# Nanobody swaps against a putative pterin-4-alpha-carbinolamine dehydratase

The target is a putative pterin-4-alpha-carbinolamine dehydratase from Actinomycetota.

Target sequence: MAWHEEGSALVQDYEFGDFAGAIRFVNEVARLAEAKGHHPDILIHGWNKVRLTLSTHTSGTVTDLDRGLAADIDDL

Starting nanobody, numbered sequentially along the chain: EVQLVESGGGLVQPGGSLRLSCAASGFTFDRATMSWVRQAPGKGLEWVSYIILLYDMLNYADSVKGRFTISRDNSKNTLYLQMNSLRAEDTASYYCARTESPKSTDFVWGQGTLVTVSS

Predicted starting complex, target first:
Amino acid sequence: MAWHEEGSALVQDYEFGDFAGAIRFVNEVARLAEAKGHHPDILIHGWNKVRLTLSTHTSGTVTDLDRGLAADIDDL
Amino acid sequence: EVQLVESGGGLVQPGGSLRLSCAASGFTFDRATMSWVRQAPGKGLEWVSYIILLYDMLNYADSVKGRFTISRDNSKNTLYLQMNSLRAEDTASYYCARTESPKSTDFVWGQGTLVTVSS
């Protein structure tokens, strides 16, 4: 699935077979975010779903930081 | 040697259900990306669903979402596709595939199992 723009953010939705898998994925996203110094909004909902929202609030638009983190996440 | 063996296909009426199995061997199952793909008669390949086993992350083609469920049993190295509410357009040969292996160009496909949905 490709990331899509919603307003000034990149958004991706994920579905997992169980809660533990969603948490493992979120932990890897967190590791990438810390390494890059750029942090997404992470919503775990519906017990097995995750929504990631990447934005750069100081710019008002999708930035190279947002796209770079999205690319790293896609390589997981 | 990597092997994938599909089973569970057959003839079913519209609205019916089938469960496909894919027995896998010869690779580390728990970190693979596994897929179901299908080929309708006279058509090209269509991706149906995949699972990234490390995260249990699931994805479905829009045409099957809500009707098909991909799952696995790691103790048996087996991938499943539960197909519900079958329609005539689901008629196809269904293949299990190992896809997007890290740093590998090896794609392994099974022999396929035929699903025919007909009244």

All structures and binding outcomes here are computed predictions, and none comes from an experiment.

## The binder's CDR2 loop

The first mutant, p.Leu58Tyr, puts an aromatic ring in place of an aliphatic CDR2 side chain. The model cannot place the starting design reliably on the target, so the old residue has no assignable contacts. The mutant ranks worse, and its placement is also uncertain.

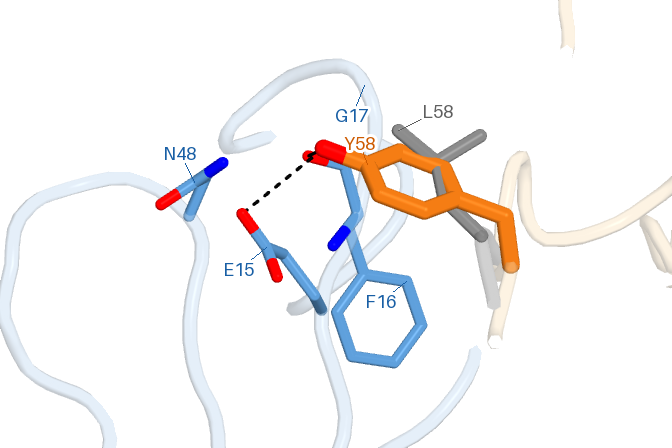
The p.Leu58Tyr swap, with the old side chain in gray, the new in orange, and target Glu15, Phe16, Gly17 and Asn48 in blue. In every panel, a dashed line is a polar contact in that particular model; the discussion ignores those that don't recur across predictions.

At the same position, p.Leu58Glu introduces a negative charge. Predicted affinity is lower than for the start, with no dependable contacts to explain why.

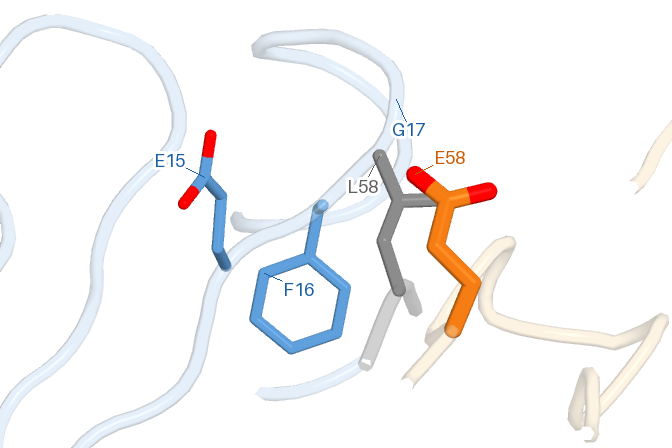
The p.Leu58Glu swap beside target Glu15, Phe16 and Gly17.

The mutant p.Tyr50Leu/p.Tyr55His/p.Asp56Thr/p.Leu58Ile replaces two tyrosines, removes an acid and shifts the branch point of residue 58. The set is predicted to be deleterious, and the binding geometry stays unresolved.

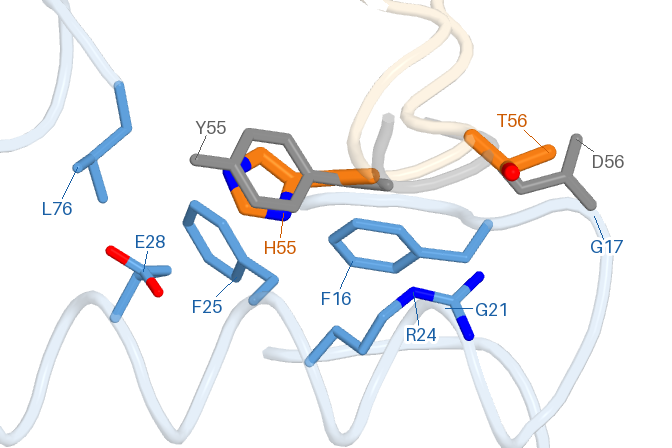
The p.Tyr55His/p.Asp56Thr swaps with target Phe16, Gly17, Arg24 and Phe25.

In p.Leu54Trp/p.Tyr55Glu/p.Asp56Thr/p.Met57Phe, the negative charge moves from position 56 to 55 and two aromatic residues enter the loop. By the model, this mutant is less likely to bind than the start, and it finds no settled position.

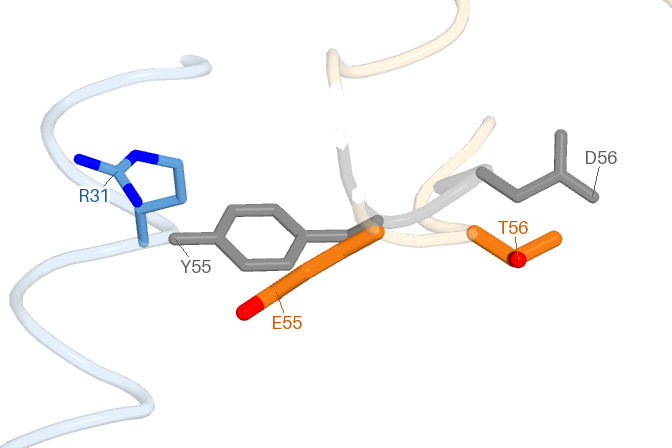
The p.Tyr55Glu/p.Asp56Thr swaps near target Arg31, with the old binder laid onto the new pose.

The single swap p.Tyr55Met exchanges a ring for a flexible hydrophobic chain. It ranks worse, again without an interpretable interface.

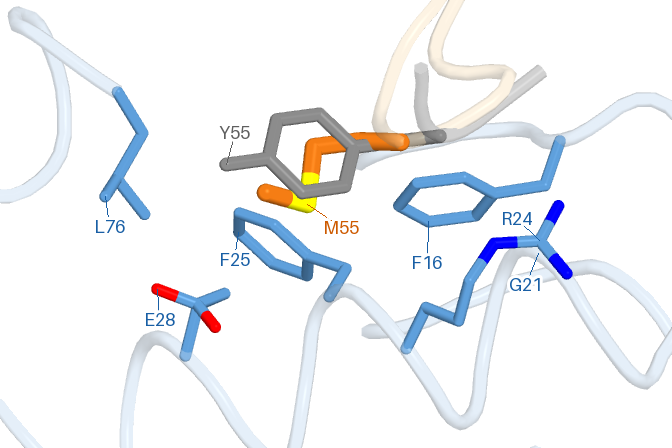
The p.Tyr55Met swap among target Phe16, Arg24, Phe25, Glu28 and Leu76.

With p.Leu54Pro/p.Tyr55Lys/p.Met57Glu/p.Leu58Asp, a largely hydrophobic stretch gains a proline and three charges. Predicted affinity falls. Loss of nonpolar surface may contribute, although the modelled complex is too uncertain to show it.

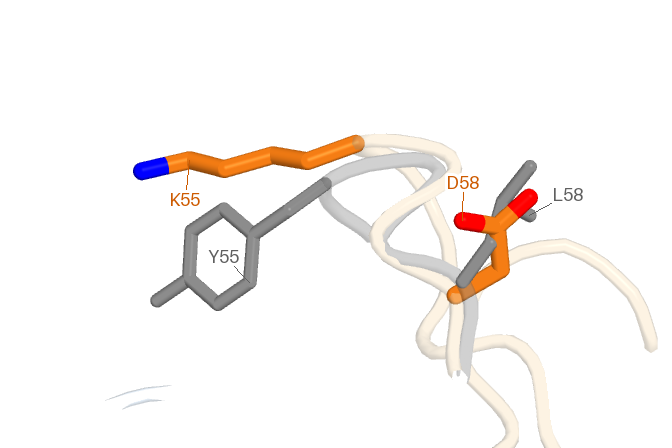
The p.Tyr55Lys/p.Leu58Asp swaps, with the old binder laid onto the new pose and no target residue close enough to draw.

The swap p.Met57Tyr makes position 57 bulkier and stiffer. It is predicted to be deleterious and yields no reliable contacts, so the starting sequence remains the working design.

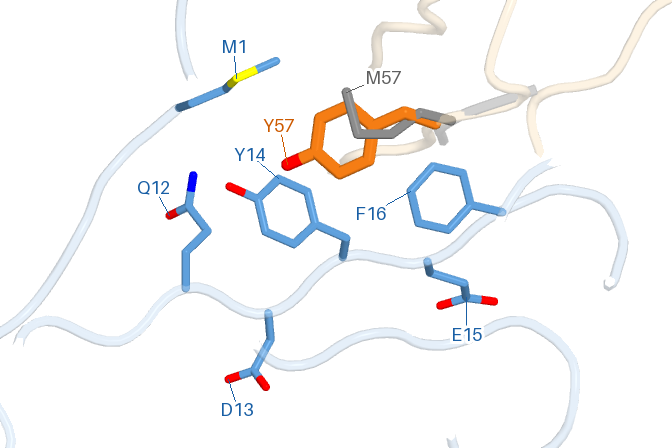
The p.Met57Tyr swap near target Met1, Tyr14, Glu15 and Phe16.

The swap p.Asp56Asn turns a carboxylate into a neutral amide of nearly the same shape. This mutant ranks far better and becomes the working design. The binder now takes a defined position, with Asn56 resting against target Gly17 and a hydrogen bond joining their backbones. Target Asp18 lies next along that loop, so relief of repulsion between two acids is a plausible reason.

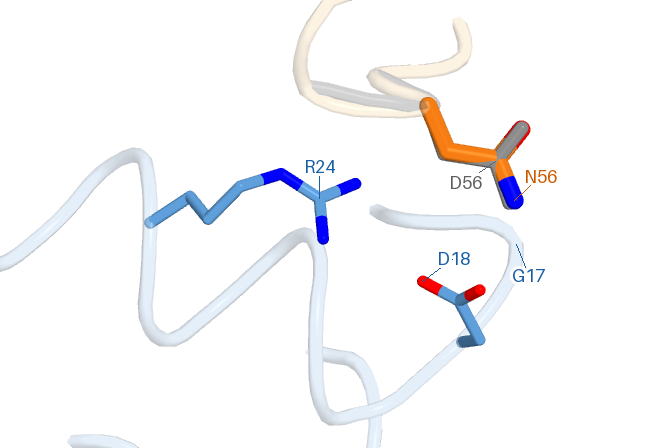
The p.Asp56Asn swap with target Gly17, Asp18 and Arg24.

## CDR2 along the target's strand, loop and helix

The mutant p.Tyr50His/p.Leu54Ala/p.Asn56Thr/p.Met57Gly alters the residue at target Gly17 and shrinks three others. In the working design, Tyr50 grazes target Met1, Leu54 makes a backbone hydrogen bond to target Arg24, and Met57 lies against target Tyr14, Phe16 and Phe25. Predicted affinity is far lower, and the defined placement is lost. Glycine offers no side chain to that aromatic cluster, which may matter, but the four effects cannot be separated.

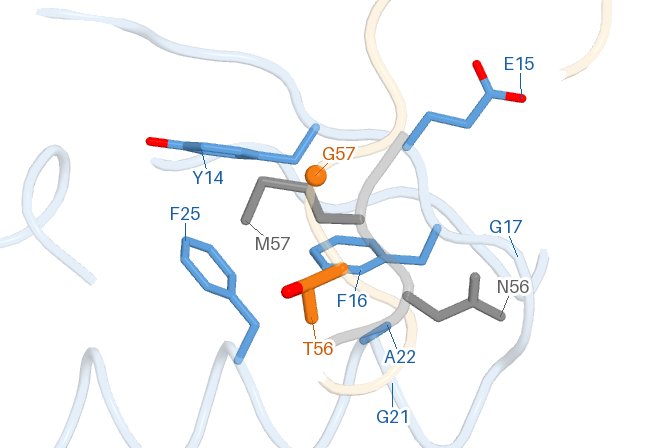
The p.Asn56Thr/p.Met57Gly swaps laid onto the earlier pose, with target Tyr14, Phe16, Gly17 and Phe25.

Next, p.Tyr55Trp/p.Asn56Leu/p.Met57Val/p.Asn59Trp changes positions 56 and 57 together with two nearby residues. Tyr55 nestles among target Phe16, Arg24, Phe25, Glu28 and Leu76, while Asn59 only brushes target Met1. By the model, the mutant is far less likely to bind. It has no reliable orientation, perhaps because a larger ring at 55 and a shorter, branched chain at 57 fit poorly despite being hydrophobic.

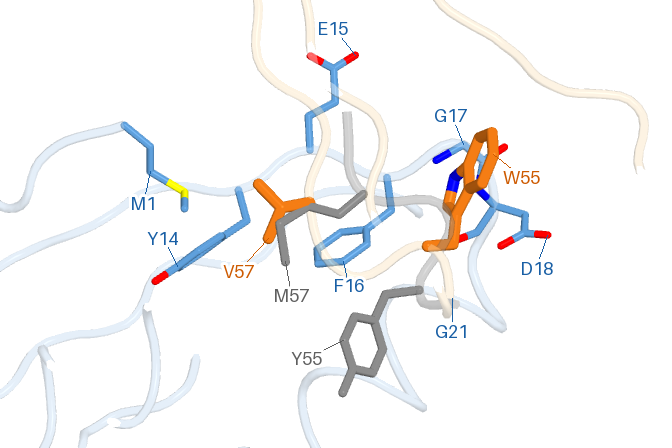
The p.Tyr55Trp/p.Met57Val swaps laid onto the earlier pose, near target Tyr14, Phe16 and Gly21.

The swaps p.Tyr50Phe/p.Leu54Tyr/p.Tyr55Gln/p.Asn56Glu affect the residues at target Met1, Arg24, the patch around Phe25, and Gly17, respectively. Together they are predicted to be strongly deleterious, leaving no trustworthy contacts. The return of an acid near target Asp18 and the loss of the ring at 55 are both possible causes.

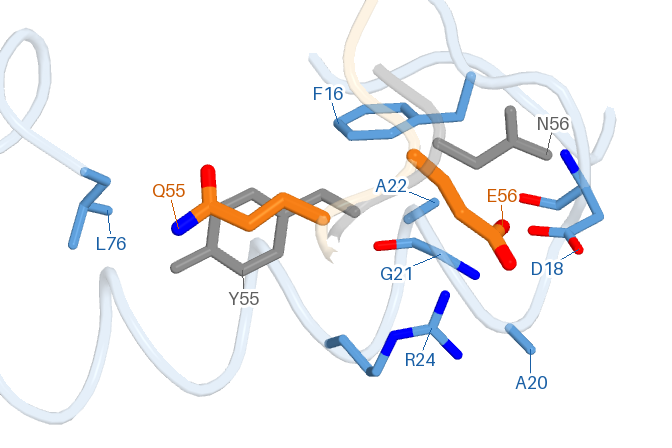
The p.Tyr55Gln/p.Asn56Glu swaps laid onto the earlier pose, with target Phe16, Asp18, Arg24 and Leu76.

The mutant p.Tyr50Ile/p.Tyr55Leu/p.Leu58Lys/p.Asn59His replaces the ring at 55, both residues that skim target Met1, and Leu58. That leucine pairs its backbone with target Glu15 and lies along Glu15, Phe16 and Gly17. The mutant ranks far worse and cannot be placed with confidence. Any attraction between Lys58 and target Glu15 apparently fails to offset the other changes.

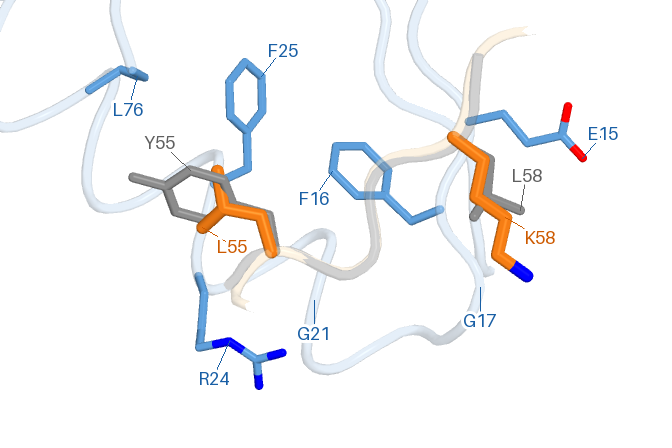
The p.Tyr55Leu/p.Leu58Lys swaps laid onto the earlier pose, beside target Glu15, Phe16, Gly17 and Phe25.

In p.Tyr50Trp/p.Tyr55Asp/p.Met57Lys/p.Leu58Phe, positions 50 and 58 grow, and the two residues covering target Phe16 and Phe25 become charged. Predicted affinity drops sharply, and the interface is no longer defined. Burying charges against aromatic rings is probably costly, though neither swap is tested alone.

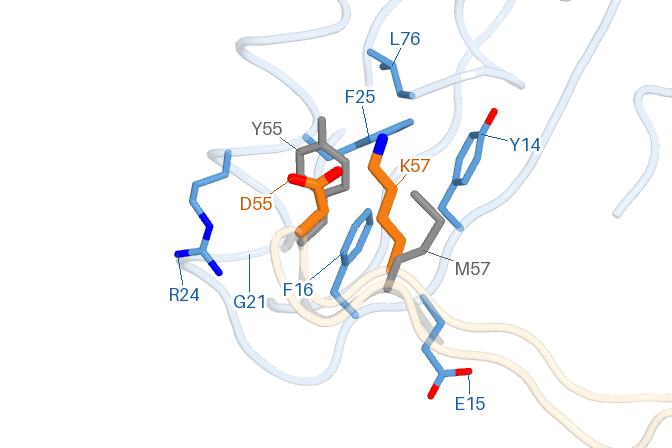
The p.Tyr55Asp/p.Met57Lys swaps laid onto the earlier pose, with target Tyr14, Phe16, Phe25 and Leu76.

## The target's aromatic cluster and Gly17

The swap p.Met57Trp changes only the residue lying against target Tyr14, Phe16 and Phe25. It ranks far worse, and the model loses its clear placement of the binder. A flexible methionine can probably adapt to these rings where a rigid indole cannot, consistent with the earlier result for tyrosine.

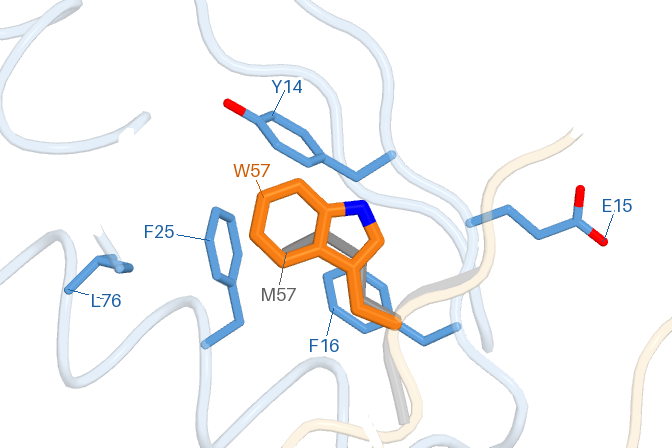
The p.Met57Trp swap among target Tyr14, Phe16, Phe25 and Leu76.

With p.Tyr55Thr, a small polar residue replaces the ring that spans target Phe16, Arg24, Phe25, Glu28 and Leu76. The model rates this mutant far less likely to bind. Thr55 still touches both phenylalanines but no longer reaches the others, and binder Met57 loses contact with target Phe25. The ring thus appears to fill this site and to help position Met57.

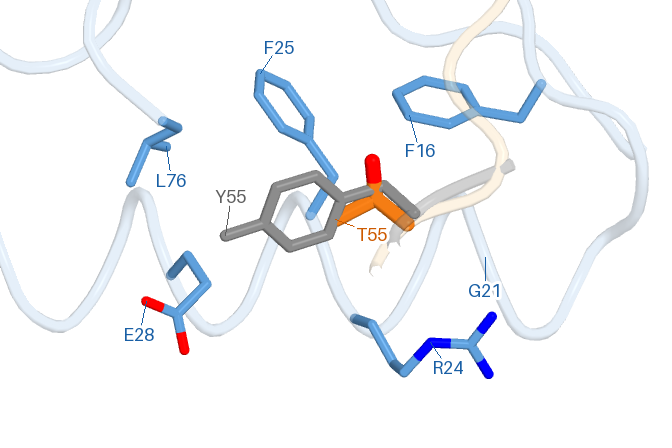
The p.Tyr55Thr swap with target Phe16, Arg24, Phe25, Glu28 and Leu76.

The swap p.Asn56Leu puts a nonpolar side chain of similar size on the residue bonded to target Gly17. Predicted affinity is lower. Leu56 keeps both the backbone bond and the close contact with Gly17, and binder Lys103 gains packing against target Asp75, so the contacts do not explain the decline. A polar amide may simply suit the surroundings of target Asp18 better.

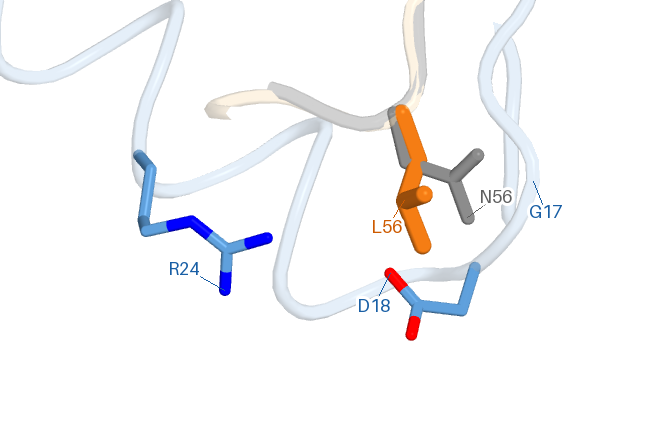
The p.Asn56Leu swap beside target Gly17, Asp18 and Arg24.

## CDR2 and CDR3 at the target's helices

The mutant p.Leu54Arg/p.Tyr55Phe/p.Thr99Ser/p.Lys103Arg spans both loops. Beforehand, Leu54 has its backbone bond to target Arg24, and Tyr55 occupies the site around target Phe25. In CDR3, Thr99 has no persistent target contact, and Lys103 forms a salt bridge with target Asp75. The combination is predicted to be beneficial, and all four swaps join Asn56 in the working design.

Arg54 keeps the backbone bond and now lies against target Glu28, forming a salt bridge, although it also approaches the like charge of target Arg31. Phe55 retains the tyrosine's partners, suggesting that the hydroxyl is dispensable. Arg103 preserves the bridge to target Asp75, and Ser99 makes no lasting contact. The added charge pair is a plausible source of the gain, but no mutant isolates it.

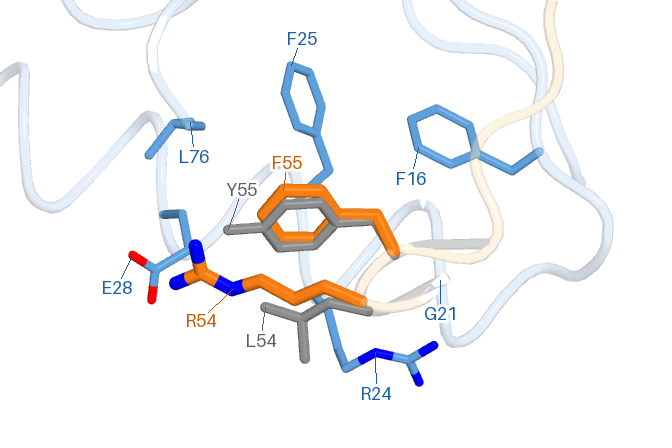
The p.Leu54Arg/p.Tyr55Phe swaps with target Phe16, Arg24, Phe25, Glu28 and Leu76.

In p.Tyr50Pro/p.Phe55Met/p.Leu58Ser/p.Arg103Leu, the swaps replace the tyrosine skimming target Met1, the ring at target Phe25, the leucine along target Phe16 and Gly17, and the partner of target Asp75. The mutant ranks far worse, with no dependable binding geometry. Reduced packing, the missing positive charge and backbone strain from proline could each contribute.

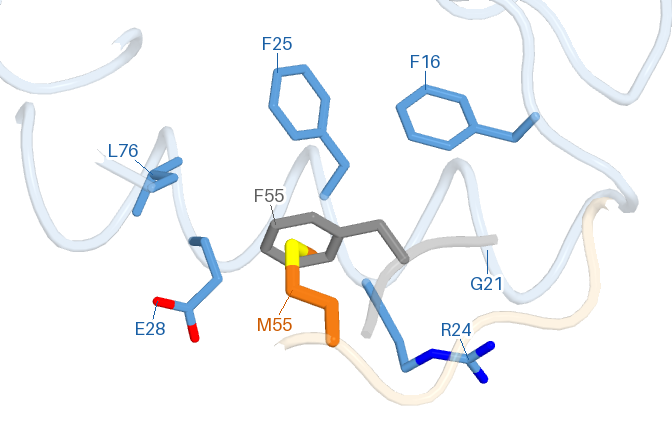
The p.Phe55Met swap among target Phe16, Arg24, Phe25, Glu28 and Leu76.

## The whole interface

The best design overall is p.Leu54Arg/p.Tyr55Phe/p.Asp56Asn/p.Thr99Ser/p.Lys103Arg. It ranks far better than the start, and its interface is predicted with moderate confidence.

Final nanobody: EVQLVESGGGLVQPGGSLRLSCAASGFTFDRATMSWVRQAPGKGLEWVSYIILRFNMLNYADSVKGRFTISRDNSKNTLYLQMNSLRAEDTASYYCARSESPRSTDFVWGQGTLVTVSS

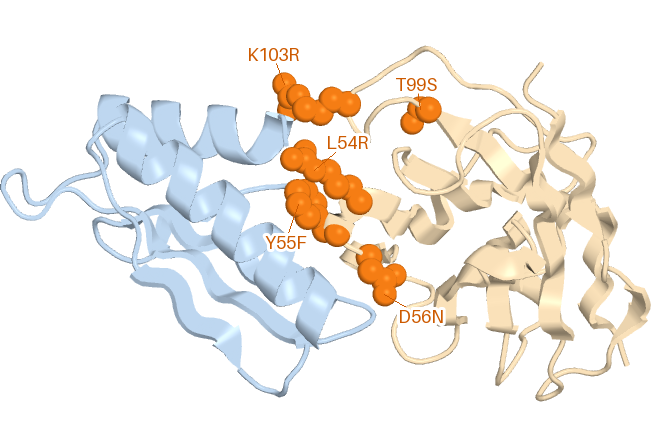
The final complex, with the target in pale blue, the binder in pale orange and side chains that differ from the start as orange spheres.

The predictions favor an interface carried by binder positions 54 to 58. Position 55 suits a phenylalanine or tyrosine ring that reaches across target Phe16, Arg24, Phe25, Glu28 and Leu76. Position 57 suits a flexible methionine against target Tyr14, Phe16 and Phe25. At 56, the preferred residue is a neutral asparagine, which in the final design hydrogen-bonds to target Asp18 as well as to the Gly17 backbone. Leucine at 58 adds backbone pairing with target Glu15 and covers Phe16 and Gly17. Around this core, positive side chains at 54 and 103 meet target Glu28 and Asp75, although their separate contributions are untested.

The predictions disfavor aspartate or leucine at 56, bulky rings at 57, and threonine or methionine at 55. Tyrosine and glutamate at 58 also rank worse, though only tested in the poorly placed starting design. Charges at 55 or 57 appear best avoided too, on the more limited evidence of combined swaps.